# Designing a Minibinder Against an Asgard Ferritin-like Domain

The target was a ferritin-like domain-containing protein from the Asgard group, possibly just one domain of it. Ferritin-like domains are typically bundles of helices.

Target sequence: MSNEEKISFFKKQIELEKKIVQAAEDSVEDMENKIVKELILAIALDSKKHASLLEVLTTMNTSFEPYINEKSLDKIAENIKKHIDLEAQAIETYKELLTKLELEQEKMIVQVIYHDELRHHALLKRLYEIIIKKEAITEADLWDYLKDDYIPQY

The site lay mostly on helices. Its greasy part included Leu16, Ile20, Ala23, Leu39, Ile40, Ile43, Met108 and Ile109. Around these sat charged and polar residues such as Glu5, Gln13, Asp46, Lys49, Gln105, His115, Asp116 and Arg119. The binder was an 88-residue minibinder that met this surface mainly with its helices 2 and 3.

Starting design: SIFEKVAEALARFFEKYGGRFPPFLEVFDVILAFLLDDDGDDGNDDSFDFNSDYFSDDDLRALLAFLEELLDFFDDNDDDFFFFLSRS

Folding the sequences together gives this model.
């Protein structure tokens, strides 16, 4: 697939994700039920995340700076490592909470958060590895993260 | 009824896209659980009463409009979108 074909597809998908955000924000404007409102807004946040990652994919196909070129890489890696440790603690907290909750709706909500924390933790670990090994960031790194939001992982 | 229309829109979403969008489906499952909350009464239960306690008709109309707009957006996607997502 050519870079131009990928860019065209990514830009089309960015516009779709933006339409989902707008539709969600319009739908909740007059909602009084905070439960349904916040759940719909969670979908909008996922669409904003997808749009951001698709912008990165577009950039990678129009620019060729595959290495992280920051002046403070040691400090950035240290901060990412601290963030990874916090995410690992959060994952264990939600895992324990799932064993204690009795109401099915509460379990389902916490399970959504737990799955997101697992994906975020994996992305941070990969980014840390890229920085300390001075590797190139690849489209596969982004596709692996983005794909988990779109394709079932039973 | 508006409740029935919301239930039909959710059912269509799960049937057509249930194997493809796990984060959206997890949120839709939560919404459905609140709409259909089982109080443990096995006799002639009227699930519509739970909806009238937590959701106004205006809330359900807004939810339905969102679901139908979302279905239109995903129906307009061609097979190329899912081809990219399903790469091995």
């Amino acid at each position: 697939m050519s870079n131009e074909e990928k860019i065209s597809f990514f830009k089309k998908q960015i516009e779709l994700e933006k339409k989902i955000v707008q539709a969600a924000e319009d739908s909740v404007e007059d909602m009084e039920n905070k439960i349904v409102k916040e759940l719909i807004l969670a979908i909008a946040l996922d669409s904003k995340k997808h749009a951001s990652l698709l912008e990165v994919l577009t950039t990678m196909n129009t620019s060729f700076e595959p290495y992280i070129n920051e002046k403070s890489l040691d400090k950035i890696a240290e901060n990412i490592k601290k963030h990874i440790d916090l995410e690992a603690q959060a994952i264990e907290t939600y895992k324990e909470l799932l064993t204690k909750l009795e109401l099915e709706q509460e379990k389902m909500i916490v399970q959504v958060i737990y799955h997101d924390e697992l994906r975020h933790h994996a992305l941070l670990k990969r980014l840390y590895e890229i920085i300390i090994k001075k590797e190139a960031i690849t489209e596969a790194d982004l596709w692996d993260y983005l794909k988990d939001d779109y394709i079932p992982q039973y | 009824s508006i409740f029935e229309k919301v239930a039909e829109a959710l059912a269509r979403f799960f049937e057509k896209y249930g194997g493809r969008f796990p984060p959206f489906l997890e949120v839709f499952d939560v919404i459905l659980a609140f709409l259909l909350d089982d109080d443990g009464d096995d006799g002639n239960d009227d699930s519509f009463d739970f909806n009238s306690d937590y959701f106004s008709d205006d809330d359900l109309r807004a939810l339905l409009a969102f679901l139908e707009e979302l279905l239109d957006f995903f129906d307009d996607n061609d097979d190329d979108f899912f081809f990219f997502l399903s790469r091995s």

Every structure here was modelled, and whether a replacement helped, hurt or made no difference to binding was a computed judgement, not a laboratory measurement.

## 1. Phe73Leu

The starting design was the first current lead. Its Phe73, on helix 3, packed against the target's Leu16, Lys19 and Ile20. This mutant put leucine there.

Predicted binding was improved, and the mutant became the current lead. Leu73 still packed on Lys19 and Ile20 but no longer reached Leu16. The gain came despite fewer contacts; perhaps a smaller, aliphatic side chain simply suited this spot better than a bulky ring.

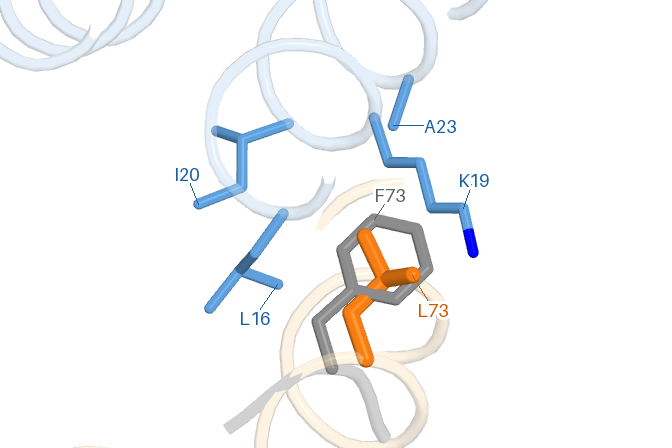
Phe73Leu in close-up, with the old side chain in gray, the new one in orange and the target's Leu16, Lys19, Ile20 and Ala23 in blue. The close-ups each come from a single predicted structure, whose polar contacts are dashed; the text counts only contacts that most of the models share.

## 2. Asp59Glu/Leu63Tyr

Both positions were on helix 3. In the current lead, the side chain of Asp59 hydrogen-bonded to the backbone of the target's Glu32 and packed on Asn33, while Leu63 packed on Ile40.

The modelled interaction got weaker, so the current lead stayed. Glu59 now bonded to the backbone of Asn33 instead and touched Met31; Tyr63 kept Ile40. Tyrosine's extra bulk and polar hydroxyl may have fitted poorly beside an aliphatic residue, but the two replacements were not separated.

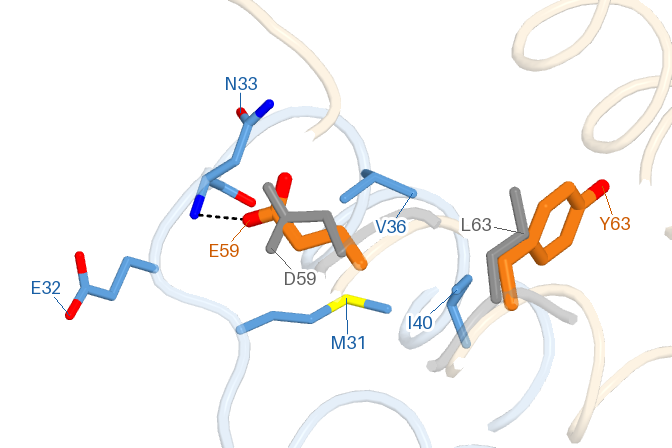
Asp59Glu/Leu63Tyr, shown with the target's Met31, Glu32, Asn33, Val36 and Ile40.

## 3. Glu26Leu/Val27Leu/Phe81Val

Glu26 and Val27 sat on helix 2. The first packed on the target's Val112 and hydrogen-bonded to His115; the second packed on Leu39 and Ile43. Phe81, on helix 3, touched Phe9, Gln13 and Tyr150.

This combination was predicted to be damaging and was set aside. Leu26 kept Val112 but lost His115, Leu27 exchanged Leu39 for Ala42, and Val81 retained only Gln13. A likely contributor was the loss of the aromatic ring at 81, since valine is too small to cover the same area.

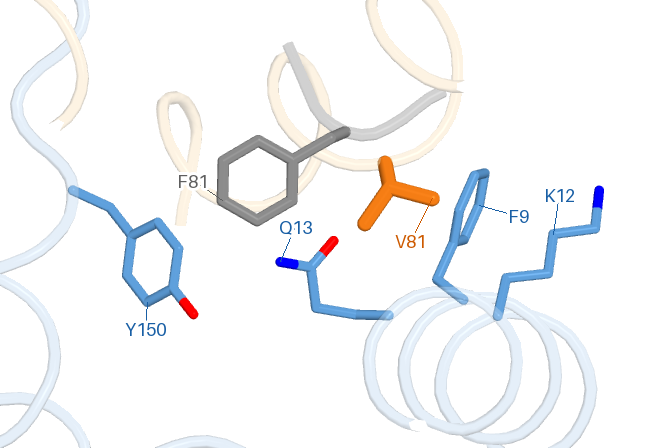
The Phe81Val replacement, with the target's Phe9, Lys12, Gln13 and Tyr150.

## 4. Pro23Glu/Phe24Gln/Phe74Leu

Near the start of helix 2, Pro23 packed on the target's Asp149 and Phe24 on Ile20 and Ile43. Phe74, on helix 3, packed on Leu16 and Ile20.

A predicted gain followed, and this mutant became the current lead. Glu23 formed salt bridges with Lys49 and Arg119 and a hydrogen bond with His50, although the acidic Asp46, Asp116 and Asp149 were also close. Gln24 packed on Ile43 and Asp46 and hydrogen-bonded to Ser47. Leu74 kept only Leu16. Elsewhere, the binder's Arg87 gained a salt bridge with Glu5. The new charge pairing at 23 probably helped, but the three replacements cannot be ranked.

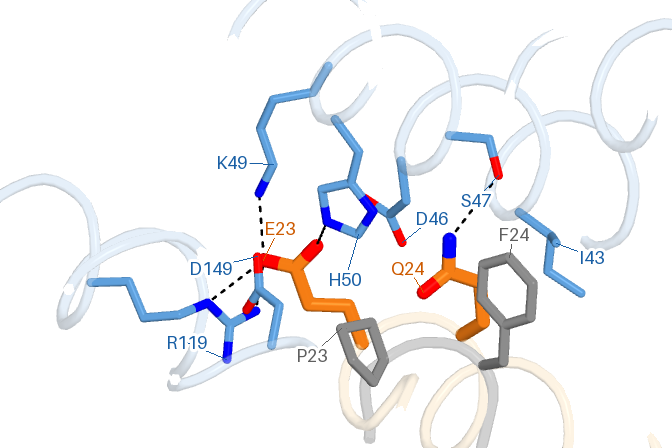
Pro23Glu and Phe24Gln, with the target's Ile43, Asp46, Ser47, Lys49, His50, Arg119 and Asp149.

## 5. Phe28Leu/Asp58Lys/Asn77Thr

Phe28 on helix 2 packed on the target's Ile43. Asp58, on helix 3, had no steady contact. Further along that helix, Asn77 hydrogen-bonded to Gln13 and packed on Leu16.

Predicted binding was reduced, and the current lead was kept. Leu28 still met Ile43, and Lys58 picked up Asp30, including a bond to its backbone. Thr77 held on to Leu16 but lost Gln13. That missing polar contact may have cost more than the new one at 58 returned.

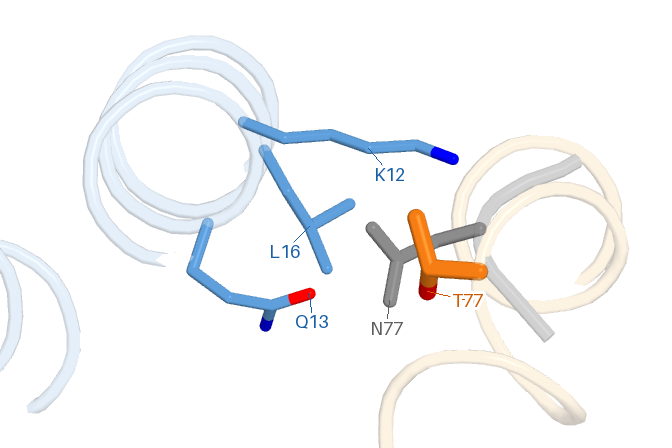
The Asn77Thr replacement, with the target's Lys12, Gln13 and Leu16.

## 6. Ser56Asn

Ser56 sat in the loop before helix 3 and made no steady contact with the target. Asparagine took its place.

Predicted binding was essentially unchanged, and the current lead stayed put. Asn56 did hydrogen-bond to the target's Glu32, while the bond between the binder's Ala33 backbone and Gln105 disappeared. One polar contact gained and another lost may roughly have cancelled.

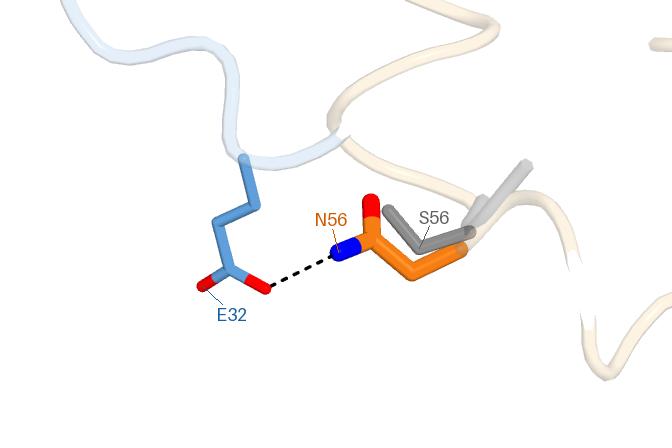
Ser56Asn, with the target's Glu32.

## 7. Val30Tyr/Phe34Trp/Glu69Lys

Two of these positions lay on helix 2: Val30 packed on the target's Leu39, Met108 and Ile109, and Phe34 on Ile35, Leu39, Gln105 and Ile109. Glu69, on helix 3, packed on Ala23.

The predicted loss was large, and the mutant was dropped. Tyr30 reached Gln105 and Met108 but not Leu39 or Ile109, Trp34 had no steady contact at all, and Lys69 still touched Ala23. The likeliest reading is that two larger side chains were too bulky for this greasy patch, though Lys69 may have contributed.

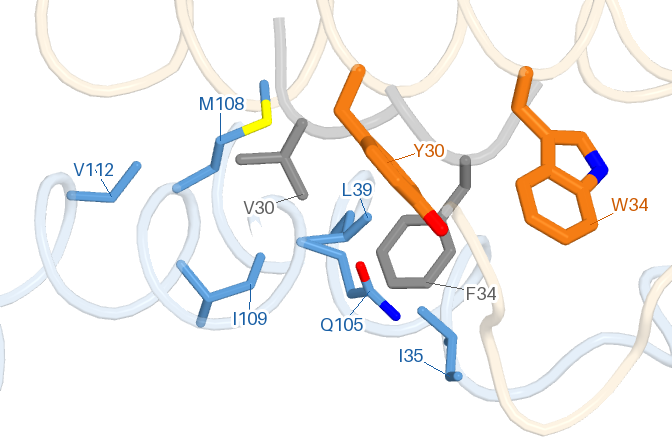
Val30Tyr and Phe34Trp, with the target's Ile35, Leu39, Gln105, Met108, Ile109 and Val112.

## 8. Glu26Thr/Arg87Asn

In the current lead, Glu26 on helix 2 hydrogen-bonded to the target's His115 and packed against it. Arg87, near the binder's end, packed on Met1 and formed a salt bridge with Glu5.

The modelled interaction became weaker, and the current lead remained. Thr26 only grazed Val112, and Asn87 made no more than slight contact with Met1. Both replacements were shorter and uncharged, so the likely cost was the lost polar and charged contacts, in unknown proportion.

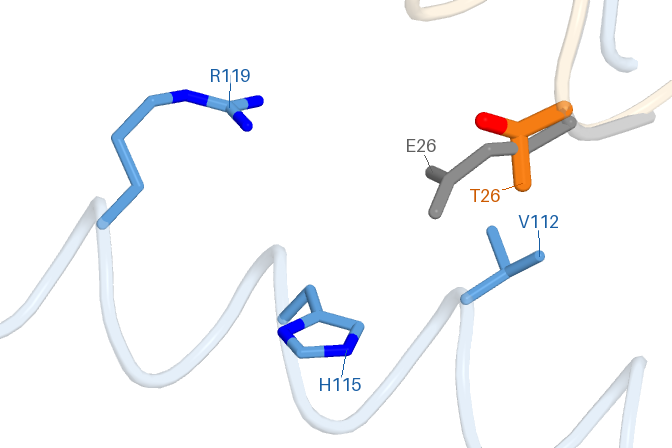
The Glu26Thr replacement, with the target's Val112, His115 and Arg119.

## 9. Glu26Ala/Val30Pro

Glu26 was again exchanged, this time for alanine, which removed the side chain that met the target's His115. Val30, one turn along helix 2, packed on Leu39, Met108 and Ile109 and became proline.

This pair was predicted to be damaging, leaving the current lead in place. Ala26 scarcely reached Val112. Pro30 kept all three of its neighbors, yet Phe34 lost Leu39 and Ile109. Proline tends to disturb a helix, which could explain the change at 34, but alanine's share remained open.

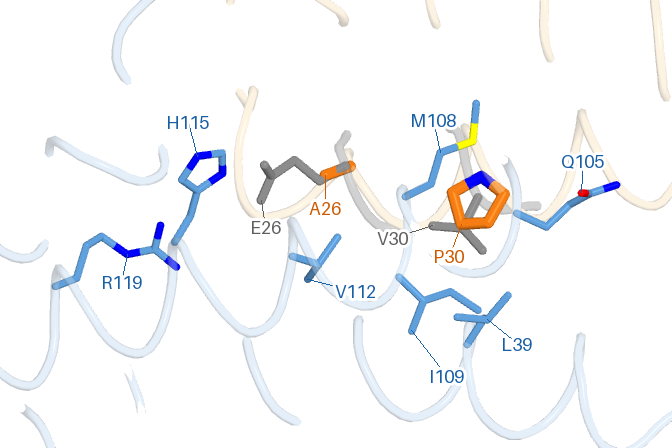
Val30Pro and Glu26Ala, with the target's Leu39, Gln105, Met108, Ile109, Val112, His115 and Arg119.

## 10. Glu23Arg

This single replacement reversed the charge at position 23. Glu23 had salt bridges with the target's Lys49 and Arg119 and a hydrogen bond with His50, despite three nearby aspartates.

Predicted binding was reduced, so glutamate stayed in the current lead. Arg23 found salt bridges of its own with Asp116 and Asp149, plus a bond to the backbone of Val112. But it now sat near Arg119, and repulsion between the like charges may have outweighed those gains.

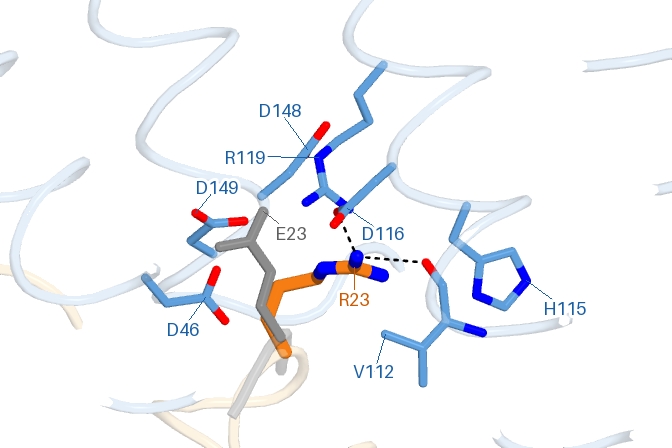
Glu23Arg, with the target's Asp46, Val112, His115, Asp116, Arg119, Asp148 and Asp149.

## 11. Pro22Lys/Ala62Glu/Asn77Leu

Pro22, at the start of helix 2, packed on the target's Asp149. On helix 3, Ala62 packed on Met31, and Asn77 bonded to Gln13 and packed on Leu16.

The combination brought a predicted loss, and the current lead was unchanged. Lys22 and Glu62 kept their predecessors' neighbors. Leu77 kept Leu16 but could not hydrogen-bond to Gln13 through its side chain. That loss is a plausible part of the cost, though no replacement was tested alone.

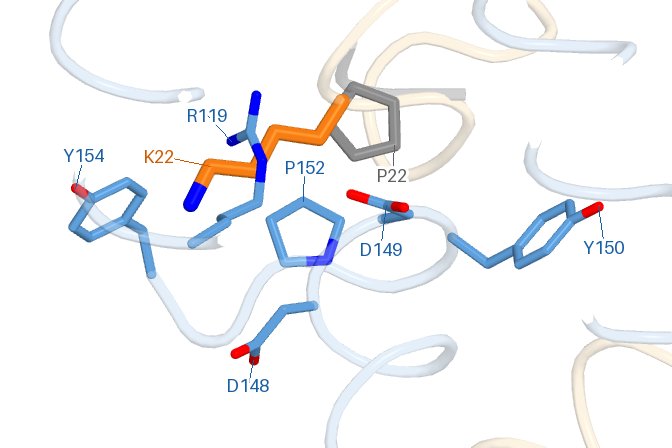
The Pro22Lys replacement, with the target's Arg119, Asp148, Asp149, Tyr150, Pro152 and Tyr154.

## 12. Gln24Glu

Gln24 on helix 2 packed on the target's Ile43 and Asp46 and hydrogen-bonded to Ser47. Glutamate, similar in size but negatively charged, replaced it.

The replacement was predicted to be tolerated, with no real change, and the current lead kept its glutamine. Glu24 still packed on Ile43, lost the bond to Ser47 and sat close to the like-charged Asp46. The similar size may explain why so little changed overall.

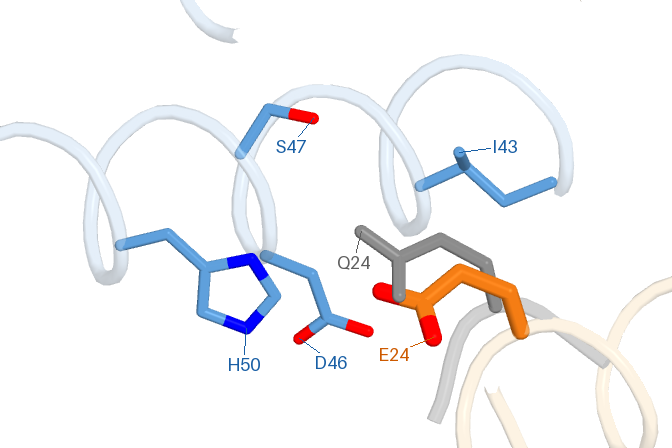
Gln24Glu, with the target's Ile43, Asp46, Ser47 and His50.

## 13. Glu69Ile/Leu74Trp

Both residues were on helix 3. Glu69 packed on the target's Ala23, and Leu74 on Leu16.

Predicted binding fell sharply, and the mutant was rejected. Ile69 still touched Ala23, and Trp74 even added Ile20 to Leu16, so the local contacts do not explain the drop. The bulk of tryptophan may have strained the packing, while bonds were lost elsewhere, from Glu23 to His50 and from Arg87 to Glu5.

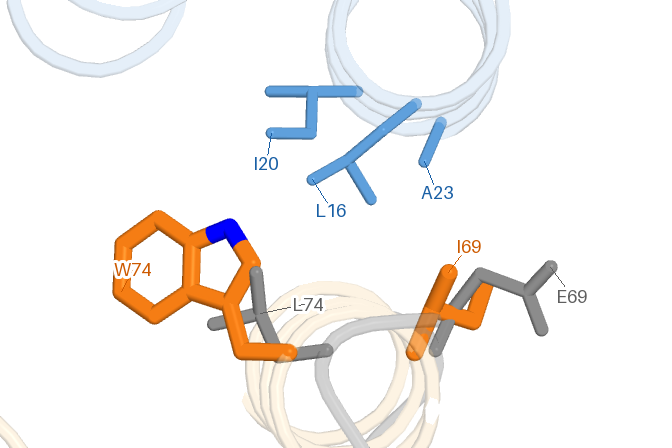
Leu74Trp and Glu69Ile, with the target's Leu16, Ile20 and Ala23.

## 14. Phe28Ala/Glu69Leu/Asn77Val

Phe28 packed on the target's Ile43 from helix 2. On helix 3, Glu69 met Ala23, and Asn77 met Gln13 and Leu16.

The modelled interaction became much weaker, so the current lead survived. Ala28 had no steady contact, Leu69 kept Ala23, and Val77 kept Leu16 without the bond to Gln13. Shrinking Phe28 to alanine probably left part of the greasy surface uncovered, but the blame cannot be divided.

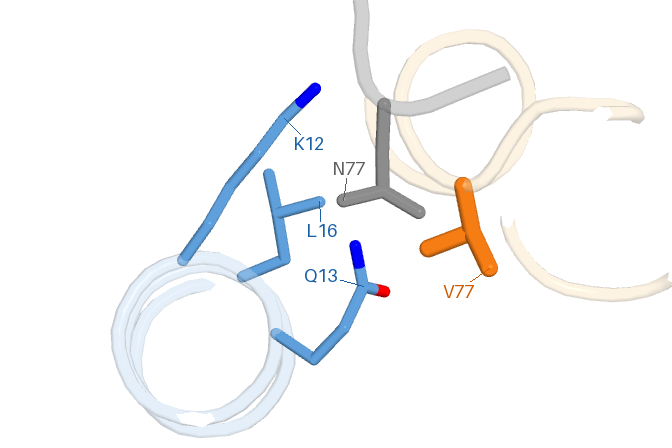
The Asn77Val replacement, with the target's Lys12, Gln13 and Leu16.

## 15. Ala33Ser/Phe81Tyr

Ala33 on helix 2 hydrogen-bonded through its backbone to the target's Gln105 and packed on Met108. Phe81 on helix 3 packed on Phe9.

The pair was predicted to be advantageous and became the current lead. Ser33 kept both earlier contacts and added a second hydrogen bond with Gln105. Tyr81 stayed on Phe9 and also packed on Trp143. Serine's small polar group probably suited Gln105, though tyrosine may have earned some or all of the gain.

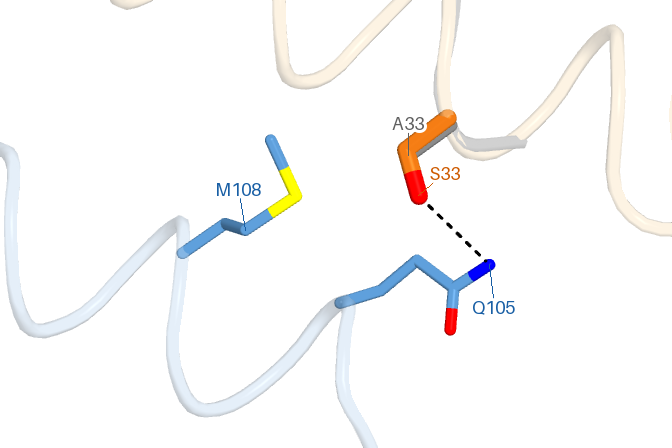
The Ala33Ser replacement, with the target's Gln105 and Met108.

## The overall best

The Ala33Ser/Phe81Tyr mutant finished as the overall best, with a large predicted gain over the starting design. It also carried Phe73Leu, Pro23Glu, Phe24Gln and Phe74Leu.

Final design: SIFEKVAEALARFFEKYGGRFPEQLEVFDVILSFLLDDDGDDGNDDSFDFNSDYFSDDDLRALLAFLEELLDLLDDNDDDYFFFLSRS

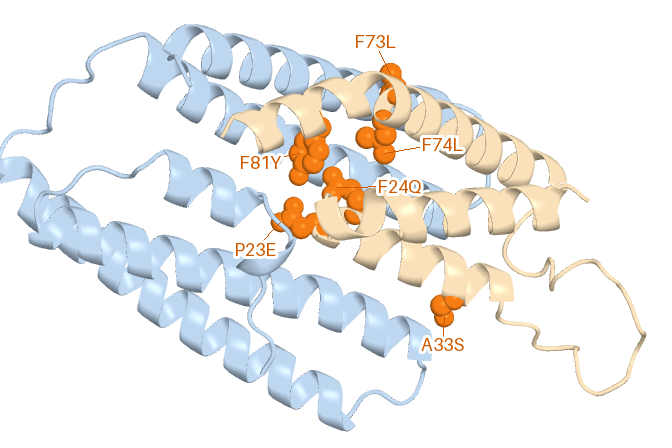
The whole final complex, with the target in pale blue, the binder in pale orange and the side chains that differ from the start as orange spheres.

## What this target wants from a binder

The predictions favored a greasy center of moderate size. On helix 2, Val27, Phe28, Val30 and Phe34 covered Leu39, Ile43, Met108 and Ile109; on helix 3, Phe66, Leu70, Leu73 and Leu74 covered the stretch from Leu16 to Ile43. Leucine at 73 was supported on its own. At 74 it arrived in a favorable group, and tryptophan there belonged to a very poor one. Larger residues at 30 and 34, and alanine at 28, also appeared only in mutants with large predicted losses.

Around that center, matched polarity seemed to matter. Position 23 wanted a negative charge facing Lys49 and Arg119: arginine, tested alone, was worse. Position 24 accepted glutamine or glutamate about equally. Glu26 beside His115 and Asn77 beside Gln13 looked worth keeping, since every mutant that changed either was predicted to be worse, though always with other replacements present. The same caution applies to Glu69, whose contact with Ala23 never changed and so explains nothing. Ser33 near Gln105 and an aromatic residue at 81 near Phe9 were also favored, without being separated.

What the predictions advise avoiding, then, is excess bulk in the greasy center, a positive charge at 23, and the loss of polar partners at 26 and 77. A new contact alone was no guarantee: Asn56 gained a hydrogen bond and changed almost nothing.